# Minibinder designs against guanylate kinase

The target is guanylate kinase from Bacillota.

Target sequence: MERRGLLFVISGPAGAGKSMIAKKLVEKYPDVGLSVSCTTRAPRPGEIDGVHYHFVSEERFEELVQRGEFYEWAYVHQNRYGTLRRTVQEQLAQGHDLILEIDVQGCLQAMEQDSEVTGIFVCPPSRENIEKRLRGRGTEGEDALKIRLHNAAREVEQAYRYDYIIVHEDWDAVPDALDRAIEQAYAIITAMRLKTKHSMRFLNALSQSLKRE

Starting binder: MEELVLAYKDPAEKKFYQEELKKLIEKGLKEGMTAEEFEKEAEEFLIENDPSHTKYVLQAAVDLYLENK

This is the structural model for those sequences.
């Protein structure tokens, strides 16, 4: 392990395609991984502790919440799920580069707490595009759509605080839009790996070797 | 069928996903989907709509499906 792994947080409004980009990115590029989530639910048949989830009791989860141990957590249908700081930090210490797809508030908090975290915000190219994606195969009425568009507008207001913007182009207008977005995300990752601060051990060794007589 | 308790803070967003996932669960039960088939359909729905907490909400939907299967 020559360096500590890098942490990338990805968010964006509903309908922008952030989840698809994150999923396809780690499928295509196995040198970038996902963090293992923590949950209070029981393992299903075939699930392995530490691989699929860190399975903990409700009491243990609450203890971790009270200690501020989560980047984010949520109560969902009788159980809690979260992303533990310790799990992420252990994977980074092993030299693994990680993607976290979490909500905007979790991303902003992570970037504020650690200047080494890289924030990526995924945007739709236009209002019309996000409307089309949000309508999808759903049958929601115009009132529900207006609320989702309002929430998206509020989230986009936070994009100015991120390090990078990826515009997920309209698939009808740009046939390889998803592939382009995935390649842009990976380009950000590869560029961040090349920062001088991540080559200091190499540079110091080279410098010392050049000083020998 | 128990009501899905979802993580969304916006009441309209919460209601939308509760209703749509309930429809998917009812469809899956009617068609006799395996848990794996249901999970794939629910994941596709969630990824296409791209809400926050997708991975957690997916697991909740699968849990509810299994409770009623």
């Amino acid at each position: 392990m020559e360096r500590r792994g890098l942490l990338f947080v990805i968010s964006g409004p509903a309908g922008a395609g952030k989840s698809m980009i994150a999923k396809k990115l780690v499928e295509k590029y196995p040198d970038v991984g996902l963090s293992v989530s923590c949950t209070t639910r029981a393992p299903r048949p075939g699930e392995i502790d530490g691989v699929h989830y860190h399975f903990v009791s409700e009491e243990r989860f609450e203890e971790l919440v009270q200690r501020g141990e989560f980047y984010e957590w949520a109560y969902v249908h009788q159980n809690r799920y979260g992303t533990l700081r310790r799990t992420v930090q252990e994977q980074l210490a092993q030299g693994h580069d990680l993607i976290l797809e979490i909500d905007v508030q979790g991303c902003l908090q992570a970037m504020e707490q650690d200047s080494e975290v890289t924030g990526i915000f995924v945007c739709p190219p236009s209002r019309e595009n996000i409307e089309k994606r949000l309508r999808g195969r759903g049958t929601e009425g115009e009132d529900a759509l207006k609320i989702r568009l309002h929430n998206a507008a509020r989230e986009v207001e936070q994009a100015y605080r991120y390090d990078y913007i990826i515009v997920h182009e309209d698939w009808d207008a740009v046939p390889d839009a998803l592939d382009r977005a995935i390649e842009q995300a990976y380009a950000i990752i590869t560029a961040m790996r090349l920062k001088t601060k991540h080559s200091m051990r190499f540079l110091n060794a080279l410098s010392q070797s050049l000083k020998r007589e | 069928m128990e009501e899905l308790v979802l993580a969304y803070k916006d009441p309209a967003e919460k209601k939308f996903y509760q209703e749509e996932l309930k429809k998917l669960i009812e469809k899956g039960l009617k068609e006799g989907m395996t848990a794996e088939e249901f999970e794939k359909e629910a994941e596709e729905f969630l990824i296409e709509n791209d809400p926050s907490h997708t991975k957690y909400v997916l697991q909740a939907a699968v849990d509810l499906y299994l409770e009623n299967k």

All structures and binding effects described here are computational predictions, not measurements.

## 1. p.Glu20Gln

Glu20, in the binder's first helix, only grazes target Thr139. The prediction for p.Glu20Gln: essentially no change in binding.

Gln20 is just as peripheral, so the charge here probably matters little. The starting design remains the current lead.

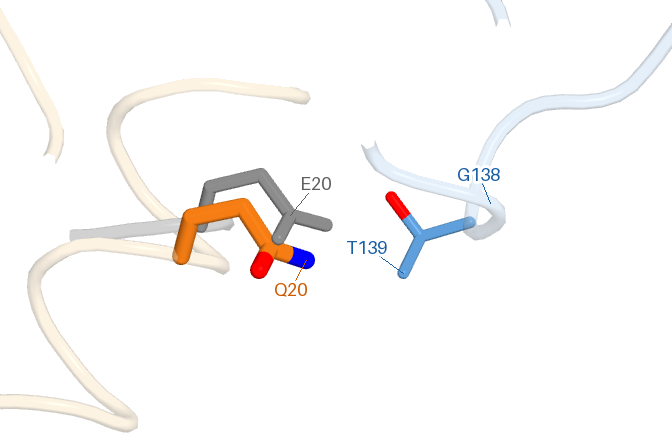
p.Glu20Gln beside target Gly138 and Thr139, with the old side chain gray, the new one orange and target residues blue. Here and below, any dashes link polar atoms that lie close in one sampled model; the description keeps to bonds found in a majority of the models.

## 2. p.His53Phe and p.Tyr56Leu

The binder's loop residue His53 rests against target Ala74. Its Tyr56, in helix 3, lies against target Tyr81 and Gly82 and hydrogen-bonds to Thr83. With p.His53Phe and p.Tyr56Leu, predicted affinity worsens.

The variant cannot be placed reliably on the target, so contacts offer no explanation and neither change can be singled out. Both are dropped.

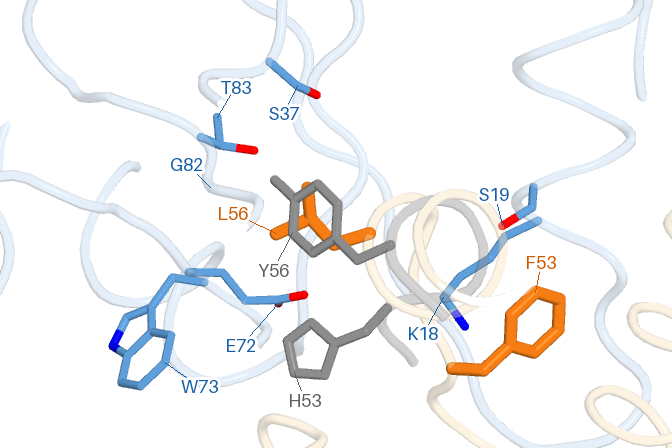
p.His53Phe and p.Tyr56Leu among target residues including Ser37, Glu72, Gly82 and Thr83.

## 3. p.Gln59Asp

Gln59, in binder helix 3, hydrogen-bonds to target Arg41 and Arg44 and leans on Tyr81. Modelling p.Gln59Asp suggests far better binding.

Asp59 forms salt bridges with both arginines and hydrogen bonds with target Tyr53 and Tyr81. A short carboxylate seems well matched to this cluster of positive charges and hydroxyl donors, despite the target's negative Glu47 nearby. This design becomes the current lead.

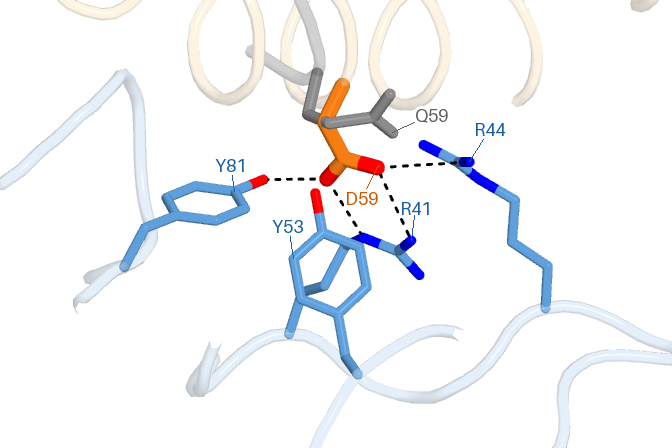
p.Gln59Asp with target Arg41, Arg44, Tyr53 and Tyr81.

## 4. p.Val62Gln

Val62, in binder helix 3, sits against target Arg44. For this binder, p.Val62Gln is predicted to be roughly neutral.

Gln62 touches the same arginine without hydrogen-bonding to it, so the amide apparently adds little. The current lead keeps valine.

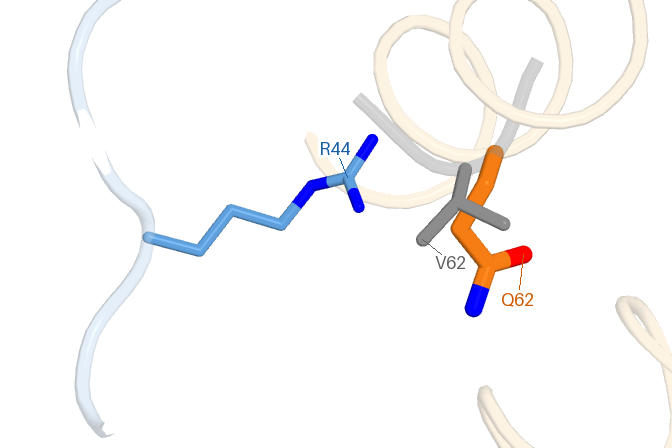
p.Val62Gln next to target Arg44.

## 5. p.Leu6Ala

Leu6, in the binder's N-terminal loop, makes marginal contact with target Val76. Against the current lead, the p.Leu6Ala variant ranks lower for predicted binding.

Ala6 brushes target Tyr75, and binder Glu2 loses its contacts with target His77 and Gln78. Leucine may help position the loop, although its own contacts do not explain the result. Leu6 stays.

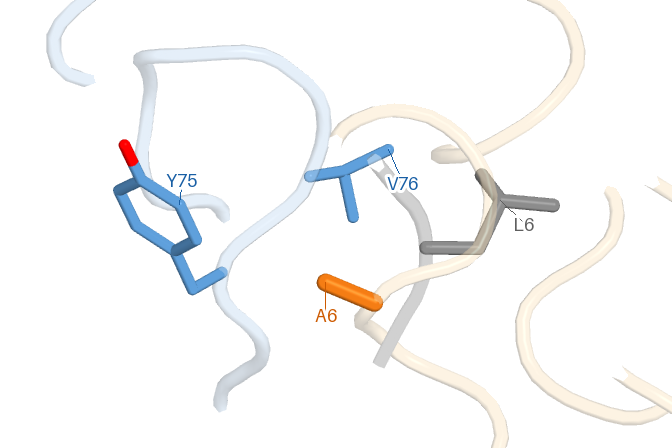
p.Leu6Ala near target Tyr75 and Val76.

## 6. p.Leu4Pro and p.Asp59Glu

The binder's loop residue Leu4 lies against target His77, while its Asp59 engages target Arg41, Arg44, Tyr53 and Tyr81. p.Leu4Pro with p.Asp59Glu: a worse predicted binder.

Pro4 hardly reaches His77. Glu59 keeps the salt bridges but loses contact with Tyr81. Either poorer loop packing or the longer acid's fit could be responsible, and neither change is kept.

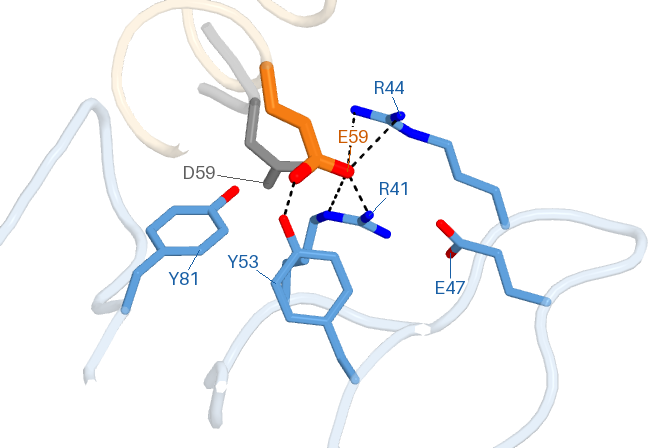
p.Asp59Glu with target Arg41, Arg44, Glu47, Tyr53 and Tyr81.

## 7. p.Glu2Val and p.Leu64Gly

Glu2, in the binder's N-terminal loop, touches target His77 and hydrogen-bonds to Gln78. Binder Leu64, in helix 3, skims the same histidine. With p.Glu2Val and p.Leu64Gly, computed affinity is about maintained.

Val2 has no lasting target contact and Gly64 remains marginal, while binder Glu67 gains a hydrogen bond to His77. The old contacts may be dispensable or compensated. The current lead is unchanged.

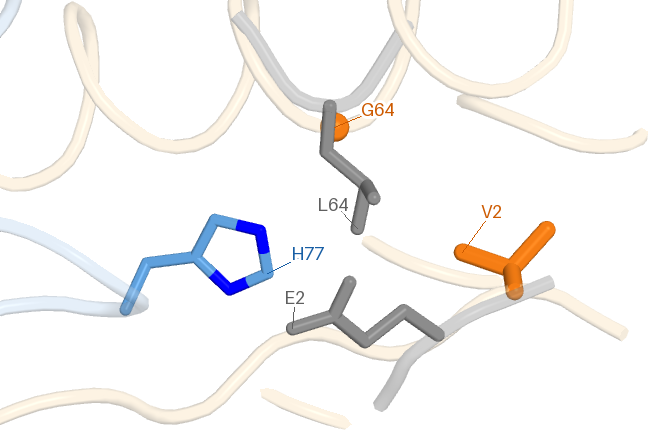
p.Glu2Val and p.Leu64Gly around target His77, with the old binder superimposed on the new pose.

## 8. p.Val62Ile

This change enlarges binder Val62, which rests on target Arg44. Modelling p.Val62Ile suggests largely unchanged binding.

Ile62 makes only faint contact with Arg44, and binder Asp59 loses its hydrogen bond to target Tyr53. Taken with the glutamine variant, this points to a tolerant position. Valine is retained.

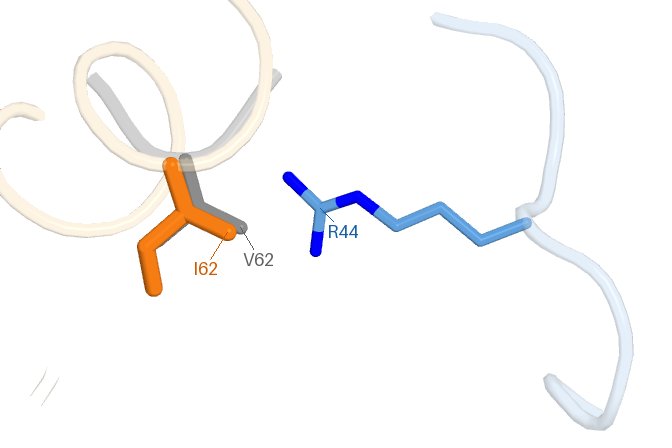
p.Val62Ile beside target Arg44.

## 9. p.Ala7Pro

Ala7, in the binder's N-terminal loop, lightly touches target Tyr75. For this binder, p.Ala7Pro is expected to help binding.

Pro7 settles against target Val76, and binder Val5 gains packing with target Tyr75 and His77, though some backbone hydrogen bonding to His77 is lost. Proline's ring probably supplies nonpolar surface while restricting the loop to a suitable shape. The change joins p.Gln59Asp in the current lead.

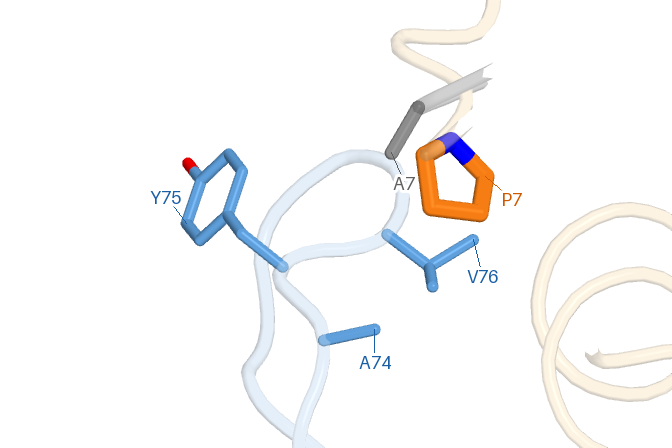
p.Ala7Pro alongside target Ala74, Tyr75 and Val76.

## 10. p.Asp10Ser and p.Asp50Trp

Both positions lie in binder loops. Asp10 hydrogen-bonds to target Asn151. Asp50 forms a salt bridge with target Lys18 and hydrogen-bonds to the backbone of Gly17, Lys18 and Ser19. Compared with the current lead, the variant carrying p.Asp10Ser and p.Asp50Trp ranks far lower for predicted binding.

Ser10 merely grazes target Ile147. Trp50 spreads over the site, reaching target Arg133, Arg137 and Trp171, but makes none of the aspartate's polar bonds. Backbone NH groups beside a lysine suit an anion, so losing one plausibly costs more than packing repays, though p.Asp10Ser may contribute. Both changes are discarded.

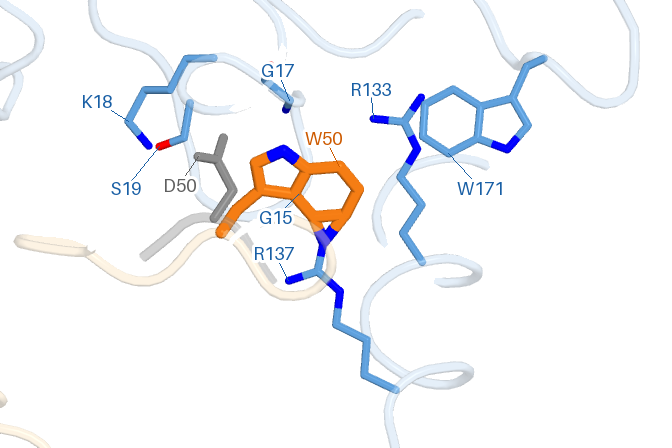
p.Asp50Trp with target Gly15, Gly17, Lys18, Ser19, Arg133, Arg137 and Trp171.

## 11. p.Glu20Asn

Binder Glu20 sits at the interface's edge, just reaching target Thr139. p.Glu20Asn: no appreciable change in computed binding.

Asn20 makes the same glancing contact, again suggesting that this position needs no charge. The current lead stands.

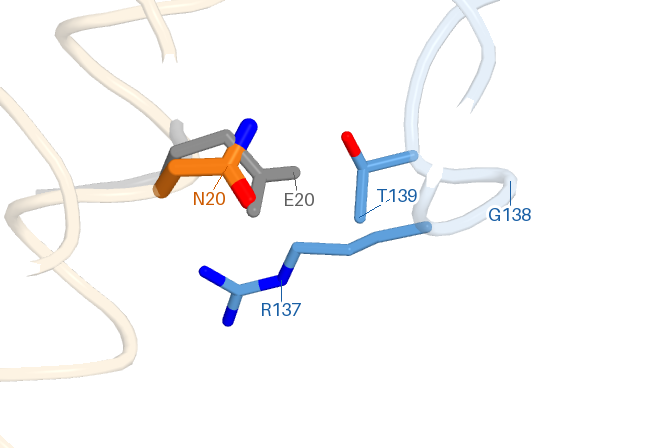
p.Glu20Asn near target Arg137, Gly138 and Thr139.

## 12. p.His53Tyr

Binder His53 lies against target Ala74. With p.His53Tyr, predicted affinity holds about level.

The new tyrosine preserves that contact and adds a hydrogen bond to target Asp103. Such a bond may do little more than replace bonds to water. The change is not carried forward.

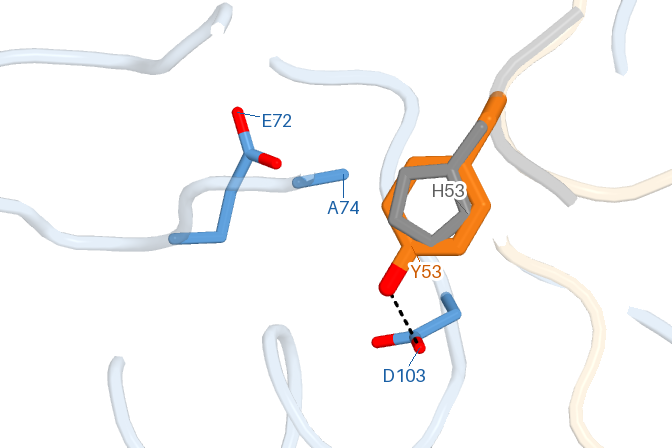
p.His53Tyr with target Glu72, Ala74 and Asp103.

## 13. p.Asp50Asn and p.Tyr56Val

In the current lead, Asp50 bonds to target Gly17 through Ser19, while binder Tyr56 hydrogen-bonds to target Ser37, Glu72 and Thr83. Modelling p.Asp50Asn with p.Tyr56Val suggests poorer binding.

Asn50 touches target Gly15 and Gly17 without the former salt bridge or hydrogen bonds. Val56 meets target Tyr53, Val76 and Tyr81 but has no hydroxyl to offer. Lost polar bonding at either site could explain the decline, and neither change is adopted.

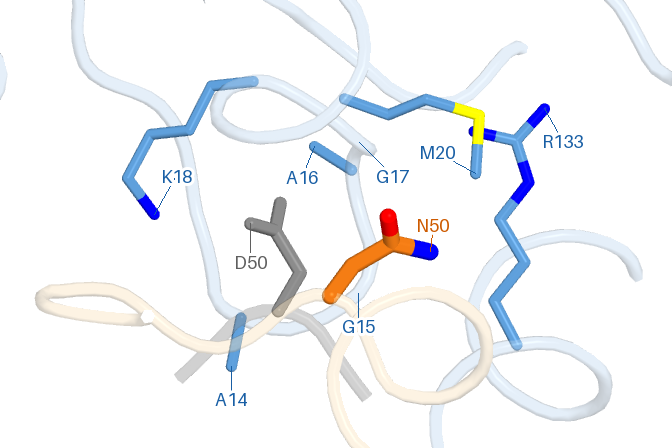
p.Asp50Asn beside target Ala14 through Lys18, Met20 and Arg133.

## 14. p.Ala60Ile

Ala60, in binder helix 3, sits against target Val76. For this binder, p.Ala60Ile is predicted to hinder binding.

Ile60 also reaches target His77, but binder Val5 loses its packing with target Tyr75, and binder Tyr56 its hydrogen bond to target Ser37. The branched side chain probably crowds a close fit. The current lead keeps alanine.

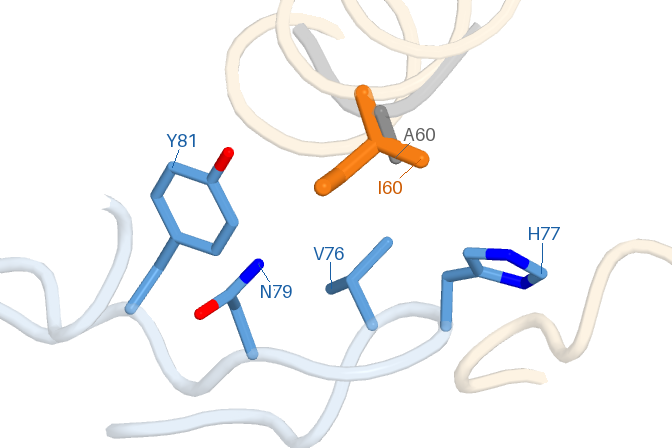
p.Ala60Ile among target Val76, His77, Asn79 and Tyr81.

## 15. p.Tyr56Gln

Binder Tyr56 combines packing against target Tyr81 and Gly82 with hydrogen bonds to Ser37, Glu72 and Thr83. Set against the current lead, the p.Tyr56Gln variant ranks lower for modelled binding.

Gln56 contacts target Val76 and Tyr81 but makes none of those hydrogen bonds. Polarity alone seems insufficient: the rigid ring likely fills the space and delivers the hydroxyl to its partners. Tyr56 stays.

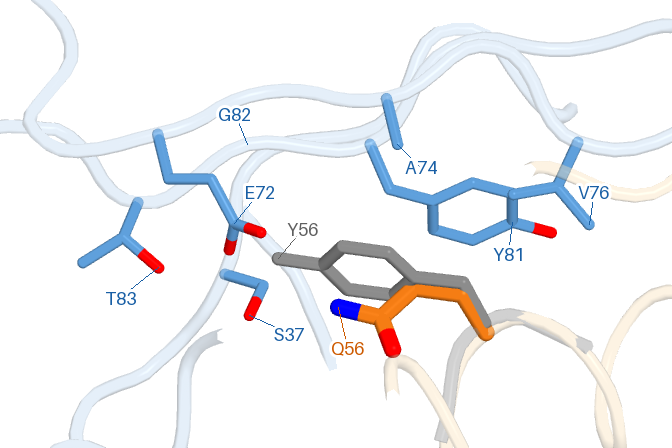
p.Tyr56Gln with target residues including Ser37, Glu72, Val76, Tyr81 and Thr83.

## 16. p.Val5Asn and p.Ala60Gly

The binder's loop residue Val5 lies against target Tyr75 and His77, pairing backbones with the latter. Binder Ala60 touches target Val76. p.Val5Asn with p.Ala60Gly: a better predicted binder.

Asn5 keeps valine's contacts, and Gly60 only skims target Val76, His77 and Tyr81. Binder Glu67 gains packing and a hydrogen bond with His77. Less bulk may let helix 3 settle more favorably, but the two effects cannot be separated. Both changes enter the current lead.

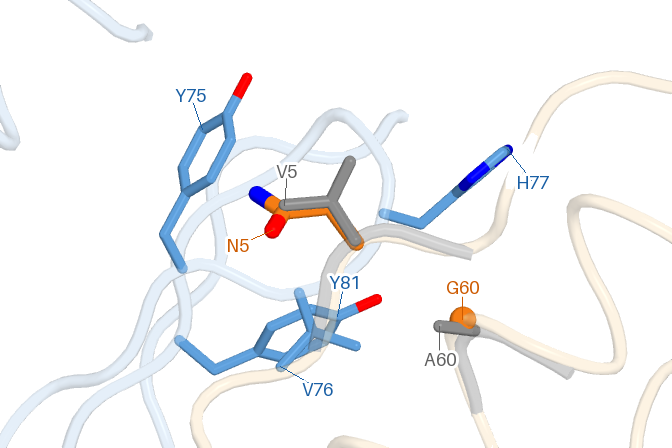
p.Val5Asn and p.Ala60Gly around target Tyr75, Val76, His77 and Tyr81.

## 17. p.Glu20Pro and p.Asp63Tyr

Binder Glu20 brushes target Thr139, and binder Asp63, in helix 3, forms a salt bridge with target Arg44. With p.Glu20Pro and p.Asp63Tyr, predicted affinity worsens sharply.

No dependable model of the complex emerges, so any explanation is tentative. Proline could disrupt helix 1, and tyrosine lacks the charge for a salt bridge. Neither change is kept.

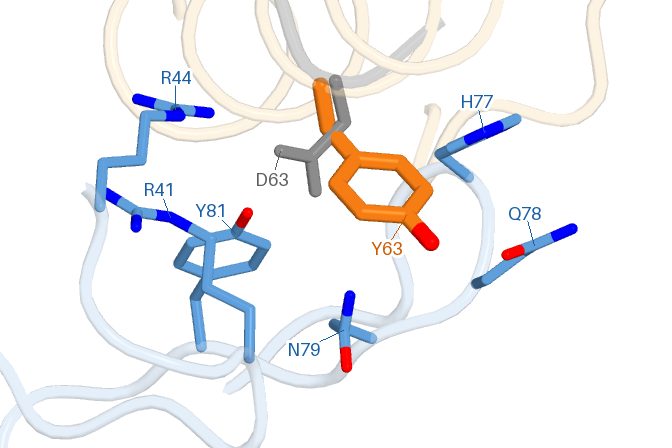
p.Asp63Tyr overlaid on the earlier design's pose, with target Arg41, Arg44, His77, Gln78, Asn79 and Tyr81.

## What the predictions favor

Design 16 is the overall best, with far better predicted binding than the start and a confidently modelled interface. It carries p.Val5Asn, p.Ala7Pro, p.Gln59Asp and p.Ala60Gly.

Final binder: MEELNLPYKDPAEKKFYQEELKKLIEKGLKEGMTAEEFEKEAEEFLIENDPSHTKYVLDGAVDLYLENK

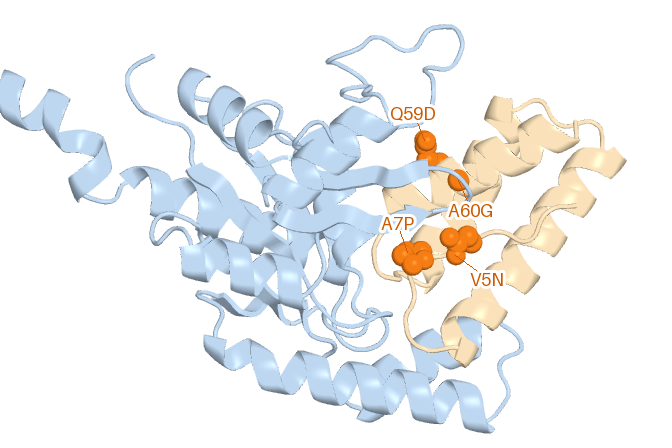
The final complex, with the target pale blue, the binder pale orange and side chains that differ from the start as orange spheres.

The predictions favor short acids facing the target's positive sites. The clearest case is binder Asp59, against target Arg41 and Arg44. Binder Asp50 at the target's Gly17–Ser19 stretch and binder Asp63 at Arg44 also look important, although they are replaced only in paired changes. Binder position 56 favors tyrosine, which combines ring packing with hydrogen bonds to target Ser37, Glu72 and Thr83.

Along target Ala74–His77, the models prefer a binder loop with Leu6, Pro7 and backbone pairing at position 5, plus a small residue at helix position 60. Binder Asn5 and Gly60 are supported only as a pair. Conservative changes at binder positions 20, 53 and 62 can be tolerated but bring no predicted gain.

The predictions argue against bulk at binder position 60, trimming Leu6 or replacing Tyr56, and more tentatively against altering the anchoring aspartates or putting proline within helix 1.